# A nanobody against the W108 face of RsfS

## The target face

A tryptophan on a helix is the landmark of this site: a broad aromatic surface with greasy residues on one side and charged ones close by. It belongs to the bacterial ribosomal silencing factor RsfS, which slows translation by keeping the two ribosomal subunits from joining. The structures here are modelled and the binding effects are predicted from them; none of it is measured.

Target, RsfS: MTVRLSAEHKARQAAQAALEKTAMDVMVLDVQRLSSVTDYFLVCSGKSTTHVQTISEAIREGLKAQGVRPLHAEGVAESGWVLLDYGDVLVHIFLEDTRLYYALERLWGDAPTLSLEA

Starting nanobody: QVQLQESGGGLVQAGGSLRLSCAASGNILKPIIAGWYRQAPGKERELVASIVITGVALYADSVKGRFTISRDNAKNTVYLQMNSLKPEDTAVYYCAAIIILRGDYDDDKPDIKLYWGQGTQVTVSS

In silico complex, binder last:
Amino acid sequence: MTVRLSAEHKARQAAQAALEKTAMDVMVLDVQRLSSVTDYFLVCSGKSTTHVQTISEAIREGLKAQGVRPLHAEGVAESGWVLLDYGDVLVHIFLEDTRLYYALERLWGDAPTLSLEA
Amino acid sequence: QVQLQESGGGLVQAGGSLRLSCAASGNILKPIIAGWYRQAPGKERELVASIVITGVALYADSVKGRFTISRDNAKNTVYLQMNSLKPEDTAVYYCAAIIILRGDYDDDKPDIKLYWGQGTQVTVSS
């Protein structure tokens, strides 16, 4: 019997994997009150397309080690955006752009964020 | 150059329906996140609904069950179906999208930008 991980646990593990690869602007947004399908968004940035790929691989491997695989993956690092869809957690990895940070804040700024220091 | 073109706003009686459309045009590789915001007179702009490219949607509490956001990726178009409209839904509705742009050269730094439409008025009479 496989132990099912909570959405918060998966989001925190994905965020930790991103931070271990020095991902920038790492945020976990609690969207439970905004969505009936997904509980958390993880948003982060890489400094280069290679860095975005490294972050993506680290997240996949970190969750795979706990028996969690994505339902879907979209985008490629070369396009400047990768999405890993774990169902109750959606991971967005962007190529660094200060304007993108503003865009995310304006689109989802009212969603609560999880503290990653705990 | 990218443009977002909104349509479908107008005047409707309470209980009625409207469908807003937002079409993105220009040198676009991929619109990855899109949404609708609204601003009533004297109020701050608020999120109404947003949708990621996979189809996952977010809704403000005030519109859940009445509004449905959807997207047609082939047409780069986002829709907002608004049912059971109330006078408090009266506002200017703005489309917004985060869009990956096609690059002009062979490099690995695509451009990603947020775009806003000009807004469309929705008025719900009591």

Residues are numbered straight along each chain, not by an antibody scheme. The tryptophan is target W108. In the starting model, binder residues I33 and L58 rest against it, and S50 hydrogen-bonds to it. Around it lie three kinds of surface. A hydrophobic strand patch (F41, L83, L90, H92) faces CDR2. A greasy stretch (L100, A103, L104, L107) faces CDR3. Near the edges sit charged residues: D85, D97, R99 and R106.

## CDR3 edge and CDR2 tip

The first mutant carries two CDR3 mutations, P110V and I112D. It should bind the target less tightly than the best design so far, which at this point is the starting nanobody. P110 lies against target S79 and G80, and I112 against G80 and L100. The model gives no reliable placement for either new side chain. Aspartate puts a charge where I112 met a hydrophobic leucine, which may contribute, but the two mutations are not separated. The starting nanobody stays in place.

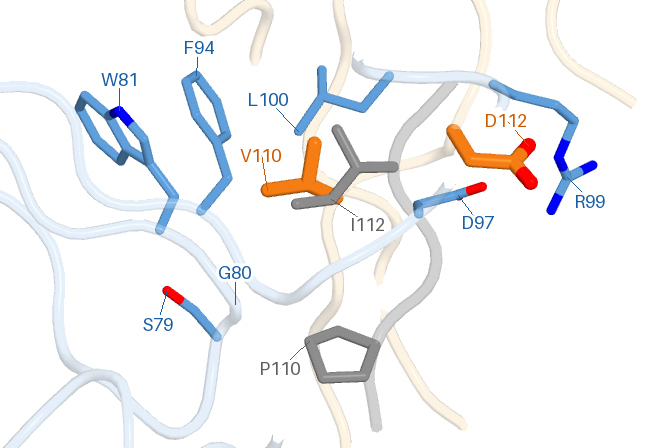
Close-up of P110V and I112D laid onto the earlier design's pose, with the old side chains in gray, the new ones in orange, and target residues including S79, G80 and L100 in blue. Each close-up shows one of several predicted models, with close polar atoms joined by dashes; only those that persist from model to model count as bonds in the text.

The next mutation is T54N, at the tip of CDR2. T54N — predicted call: better. T54 only touches target L83. N54 keeps that contact and adds a hydrogen bond to D85, a likely reason for the gain. Nearby in CDR3, P110 also picks up contacts with T49 and L95. T54N is carried forward.

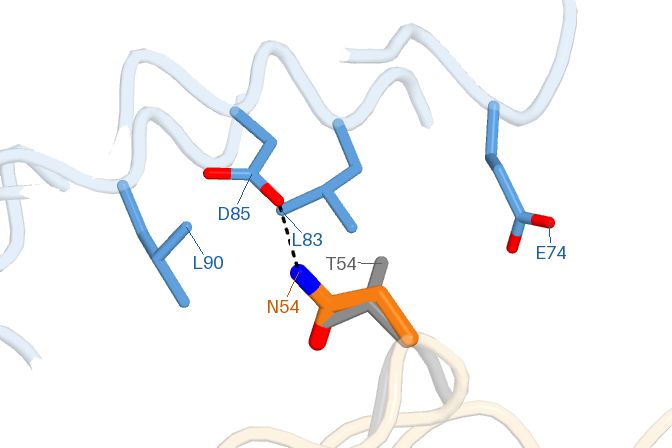
Close-up of T54N beside target residues L83 and D85, with E74 and L90 also drawn.

I98T changes the part of CDR3 that faces the greasy helix. As far as binding the target goes, I98T is predicted to be strongly detrimental. I98 sits among target L100, L104 and L107, and the model finds no dependable position for T98. Threonine is smaller and more polar than isoleucine, so it probably suits three leucines poorly. I98 is kept.

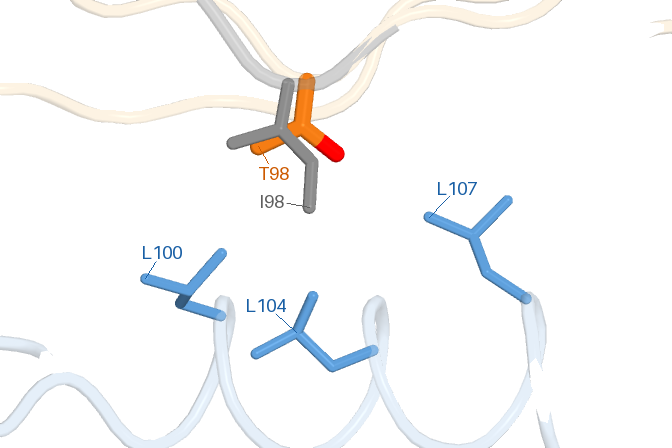
Close-up of I98T beside target residues L100, L104 and L107.

Another mutant pairs N54T, which restores the original CDR2 residue, with R102L in CDR3. This mutant should bind far less tightly than the best design so far. N54 holds L83 and D85, whereas R102 has no steady contact with the target. Neither replacement is placed with confidence. Losing the hydrogen bond to D85 may explain part of the drop, but the contacts do not show what R102L adds. Both mutations are dropped.

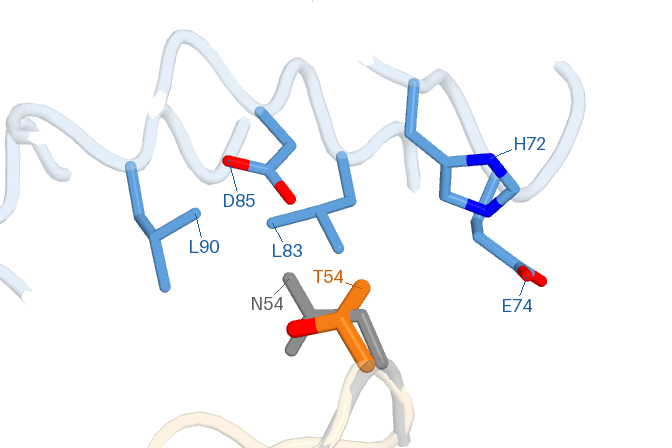
Close-up of N54T beside target residues L83 and D85, with H72, E74 and L90 also drawn.

## The CDR2 strand

L58S is a mutation in the part of CDR2 that reaches into a pocket beside W108. L58S — predicted call: much worse. L58 touches target V31, L34, S35 and F41, and the modelled pose for S58 cannot be trusted. Serine is small and polar, so it likely leaves this mostly hydrophobic pocket underfilled. L58 stays.

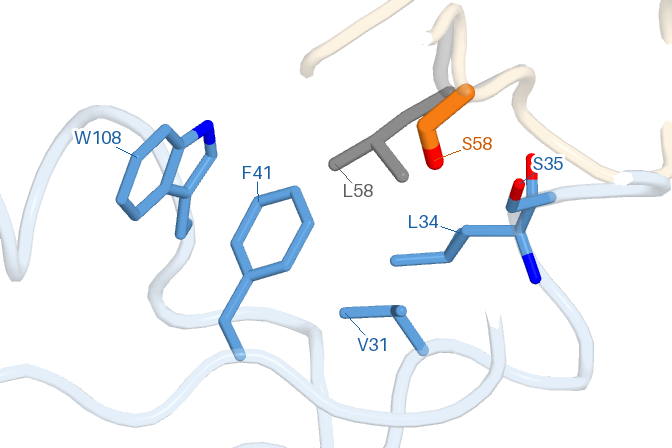
Close-up of L58S laid onto the earlier design's pose, beside target residues V31, L34, S35, F41 and W108.

L58F tests the same position with a larger, aromatic side chain. As far as binding the target goes, L58F is predicted to be strongly detrimental too. The contacts at stake are again V31, L34, S35 and F41, and F58 has no settled position among them. Phenylalanine is just as greasy as leucine, so its bulkier ring is the more likely problem. The best design so far still has L58.

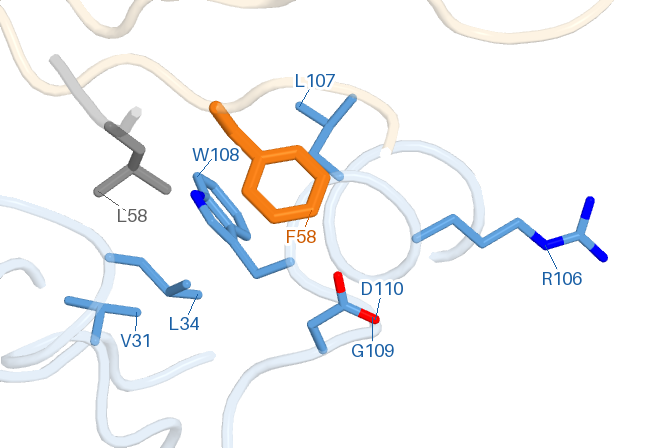
Close-up of L58F, with target residues V31, L34, L107 and W108 among those drawn.

## CDR3 over S79, and CDR2 over the strands

The next mutant combines I100Q and K109R, both in CDR3. It should bind the target more tightly than the best design so far. I100 rests on target W81. Q100 gives up that contact, and its side chain hydrogen-bonds to the backbone of S79 instead. Position 109 has no steady target contact before or after. V52 gains contact with W108, while P110 loses T49 and I112 loses G80. The new polar contact at S79 may help, though the two mutations are not tested apart. Both are carried forward.

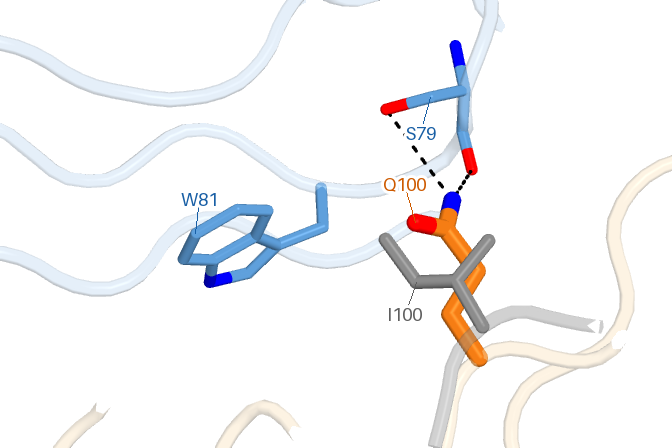
Close-up of I100Q beside target residues S79 and W81.

V52D in CDR2 comes together with P110T in CDR3. V52D with P110T — predicted call: much worse. V52 is surrounded by target F41, L83, L90, H92 and W108, and P110 touches S79. The model is unsure where either replacement goes. A negative charge in V52's largely hydrophobic surroundings is a plausible cause, but the share due to P110T is unknown. Neither mutation is kept.

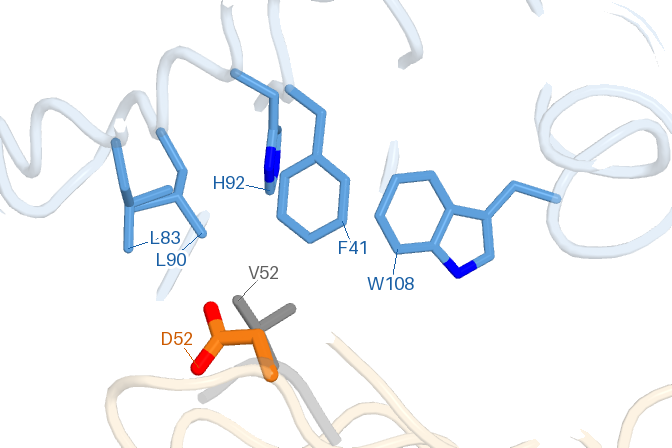
Close-up of V52D laid onto the earlier design's pose, beside target residues F41, L83, L90, H92 and W108.

V56Y swaps a small CDR2 side chain for a large aromatic one. As far as binding the target goes, V56Y is expected to be highly detrimental. V56 nestles against target F41 and L90, and no trustworthy pose emerges for Y56. Tyrosine is much larger than valine and may simply not fit here. V56 remains.

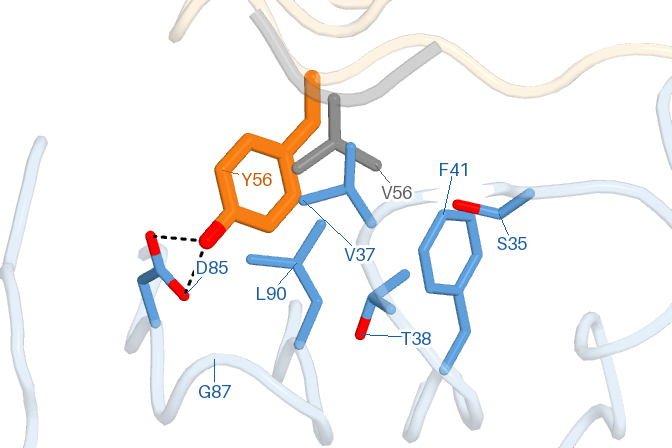
Close-up of V56Y, with target residues F41, D85 and L90 among those drawn.

N54Y returns to the CDR2 tip. This mutant should bind the target far less tightly than the best design so far. N54 contacts L83 and hydrogen-bonds to D85, and the model shows no convincing replacement for that pair of contacts. Tyrosine could in principle form a hydrogen bond, so its size is the likelier obstacle. N54 is retained.

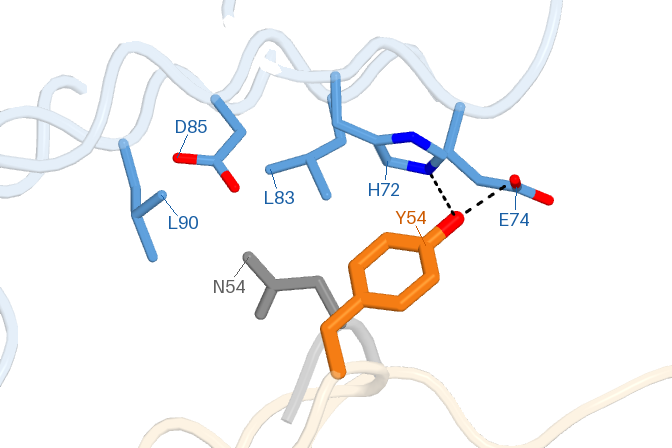
Close-up of N54Y beside target residues L83 and D85, with H72, E74 and L90 also drawn.

## CDR3 along the helix, and the CDR2 tip again

A triple mutant changes CDR3 with I98L, Y105D and I112T. I98L, Y105D and I112T together — predicted call: better. I98 touches L100, L104 and L107, whereas L98 meets F94 and L100. Position 105 has no steady target contact in either form. I112 rests on L100, while T112 makes only a marginal contact with D97. Elsewhere, I33 gains L107, and the backbone of L47 hydrogen-bonds to D110. Contacts are both lost and gained, so they do not clearly explain the improvement or single out one mutation. All three are carried forward.

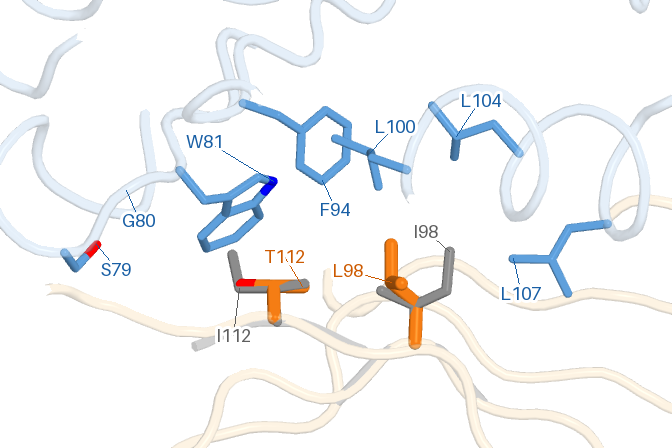
Close-up of I98L and I112T, with target residues F94, L100, L104 and L107 among those drawn.

N54R puts a long, positively charged side chain at the CDR2 tip. As far as binding the target goes, N54R is predicted to be strongly detrimental. N54 still touches L83 and hydrogen-bonds to D85, and R54 gets no confident placement. Arginine's charge is opposite to that of D85, yet this does not rescue the mutant. Its length and bulk may be what the spot cannot take. N54 stays.

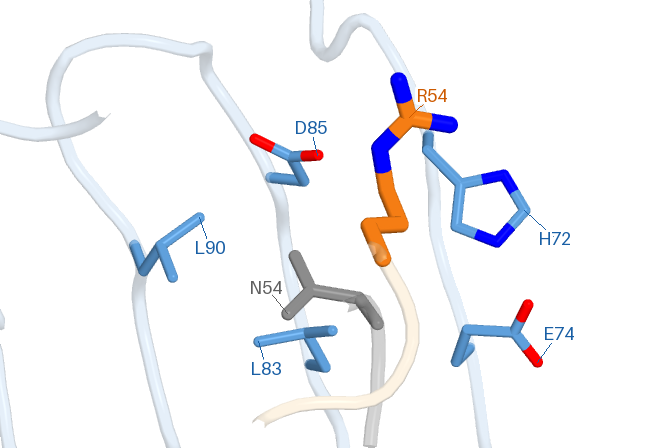
Close-up of N54R beside target residues L83 and D85, with H72, E74 and L90 also drawn.

K113P sits near the end of CDR3. The K113P mutant should bind the target more tightly than the best design so far. K113 lies close to target R99, and both are positively charged. P113 makes no steady contact, and L98 loses its contact with L100. Removing the repulsion between like charges probably outweighs that loss. K113P is carried forward.

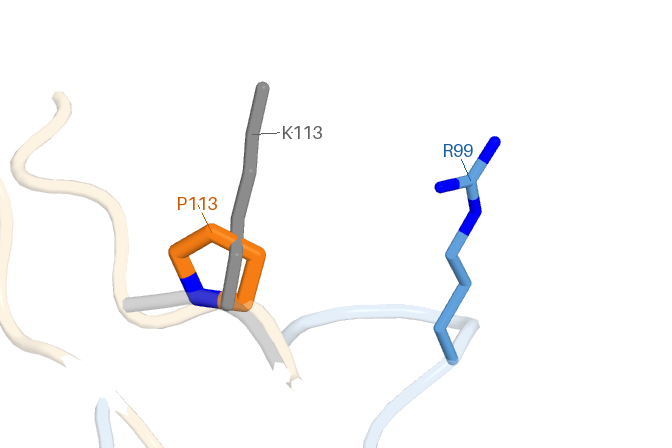
Close-up of K113P beside target residue R99.

S50Y changes the CDR2 residue that meets the landmark tryptophan. S50Y — predicted call: much worse. S50 hydrogen-bonds to W108, and the model offers no reliable position for Y50. Tyrosine is far bulkier than serine, which probably makes it hard to fit against this crowded surface. S50 is kept.

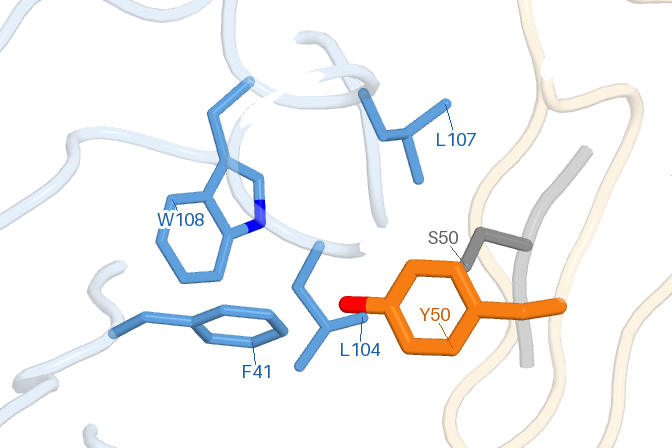
Close-up of S50Y beside target residues F41, L104, L107 and W108.

D108N and R109S are neighbouring CDR3 mutations. As far as binding the target goes, the pair is predicted to be detrimental. Position 108 has no steady target contact in either form. R109 lies along target L95, and S109 loses that contact, perhaps because its side chain is so much shorter. A57 gains a backbone hydrogen bond to S35, but this does not offset the predicted loss. Neither mutation is adopted.

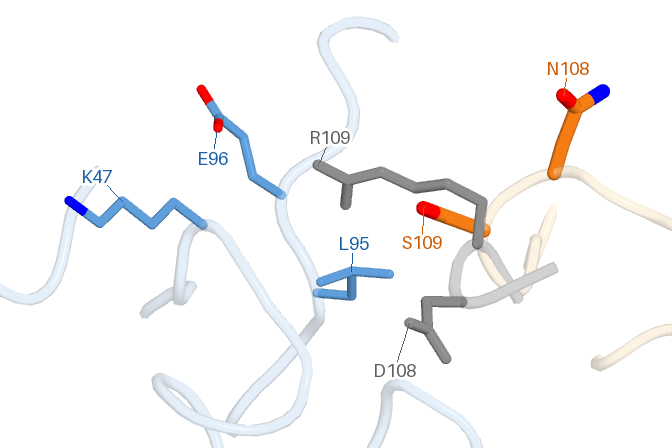
Close-up of R109S and D108N beside target residues K47, L95 and E96.

## The final complex

The best design overall is the one that reached K113P. It differs from the starting nanobody by T54N, I98L, I100Q, Y105D, K109R, I112T and K113P, and is predicted to bind far better than the start.

Final nanobody: QVQLQESGGGLVQAGGSLRLSCAASGNILKPIIAGWYRQAPGKERELVASIVINGVALYADSVKGRFTISRDNAKNTVYLQMNSLKPEDTAVYYCAALIQLRGDDDDDRPDTPLYWGQGTQVTVSS

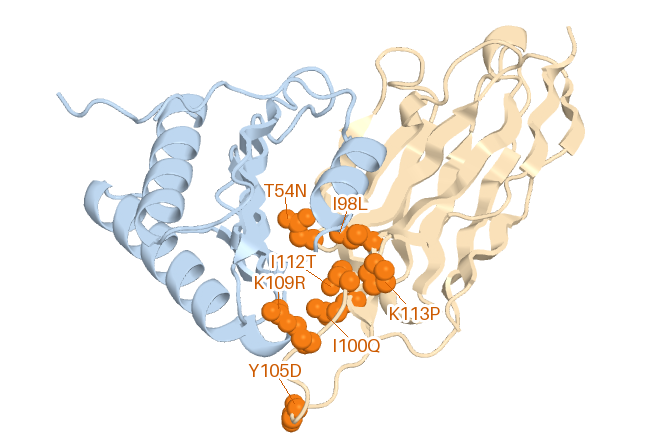
The whole final complex, with the target in pale blue, the binder in pale orange, and the side chains that differ from the start as orange spheres.

## What this target wants from a binder

The predictions favor a CDR2 that is compact and mostly hydrophobic. At 58, leucine does better than either a small polar serine or a bulkier phenylalanine. Valine suits 56, where tyrosine fails, and it also suits 52, though aspartate was tried there only alongside P110T. Serine at 50 serves W108 better than tyrosine does. At 54, asparagine is preferred because it reaches both L83 and D85. Threonine, tyrosine and arginine all fare worse, although the return to threonine also carried R102L.

In CDR3, the predictions favor a greasy side chain at 98. Isoleucine and leucine both appear in successful designs, while threonine is strongly disfavored. Glutamine at 100, meeting S79, and arginine at 109, lying along L95, belong to the best design, but each was tested only in company. Proline at 110 is kept because both replacements came in losing pairs, so its own value is not isolated. At 113, the predictions favor avoiding a positive charge close to R99.

Overall, the things to avoid are bulk in the tight CDR2 positions, polar or charged groups facing the hydrophobic patches, and like charges brought together at the rim.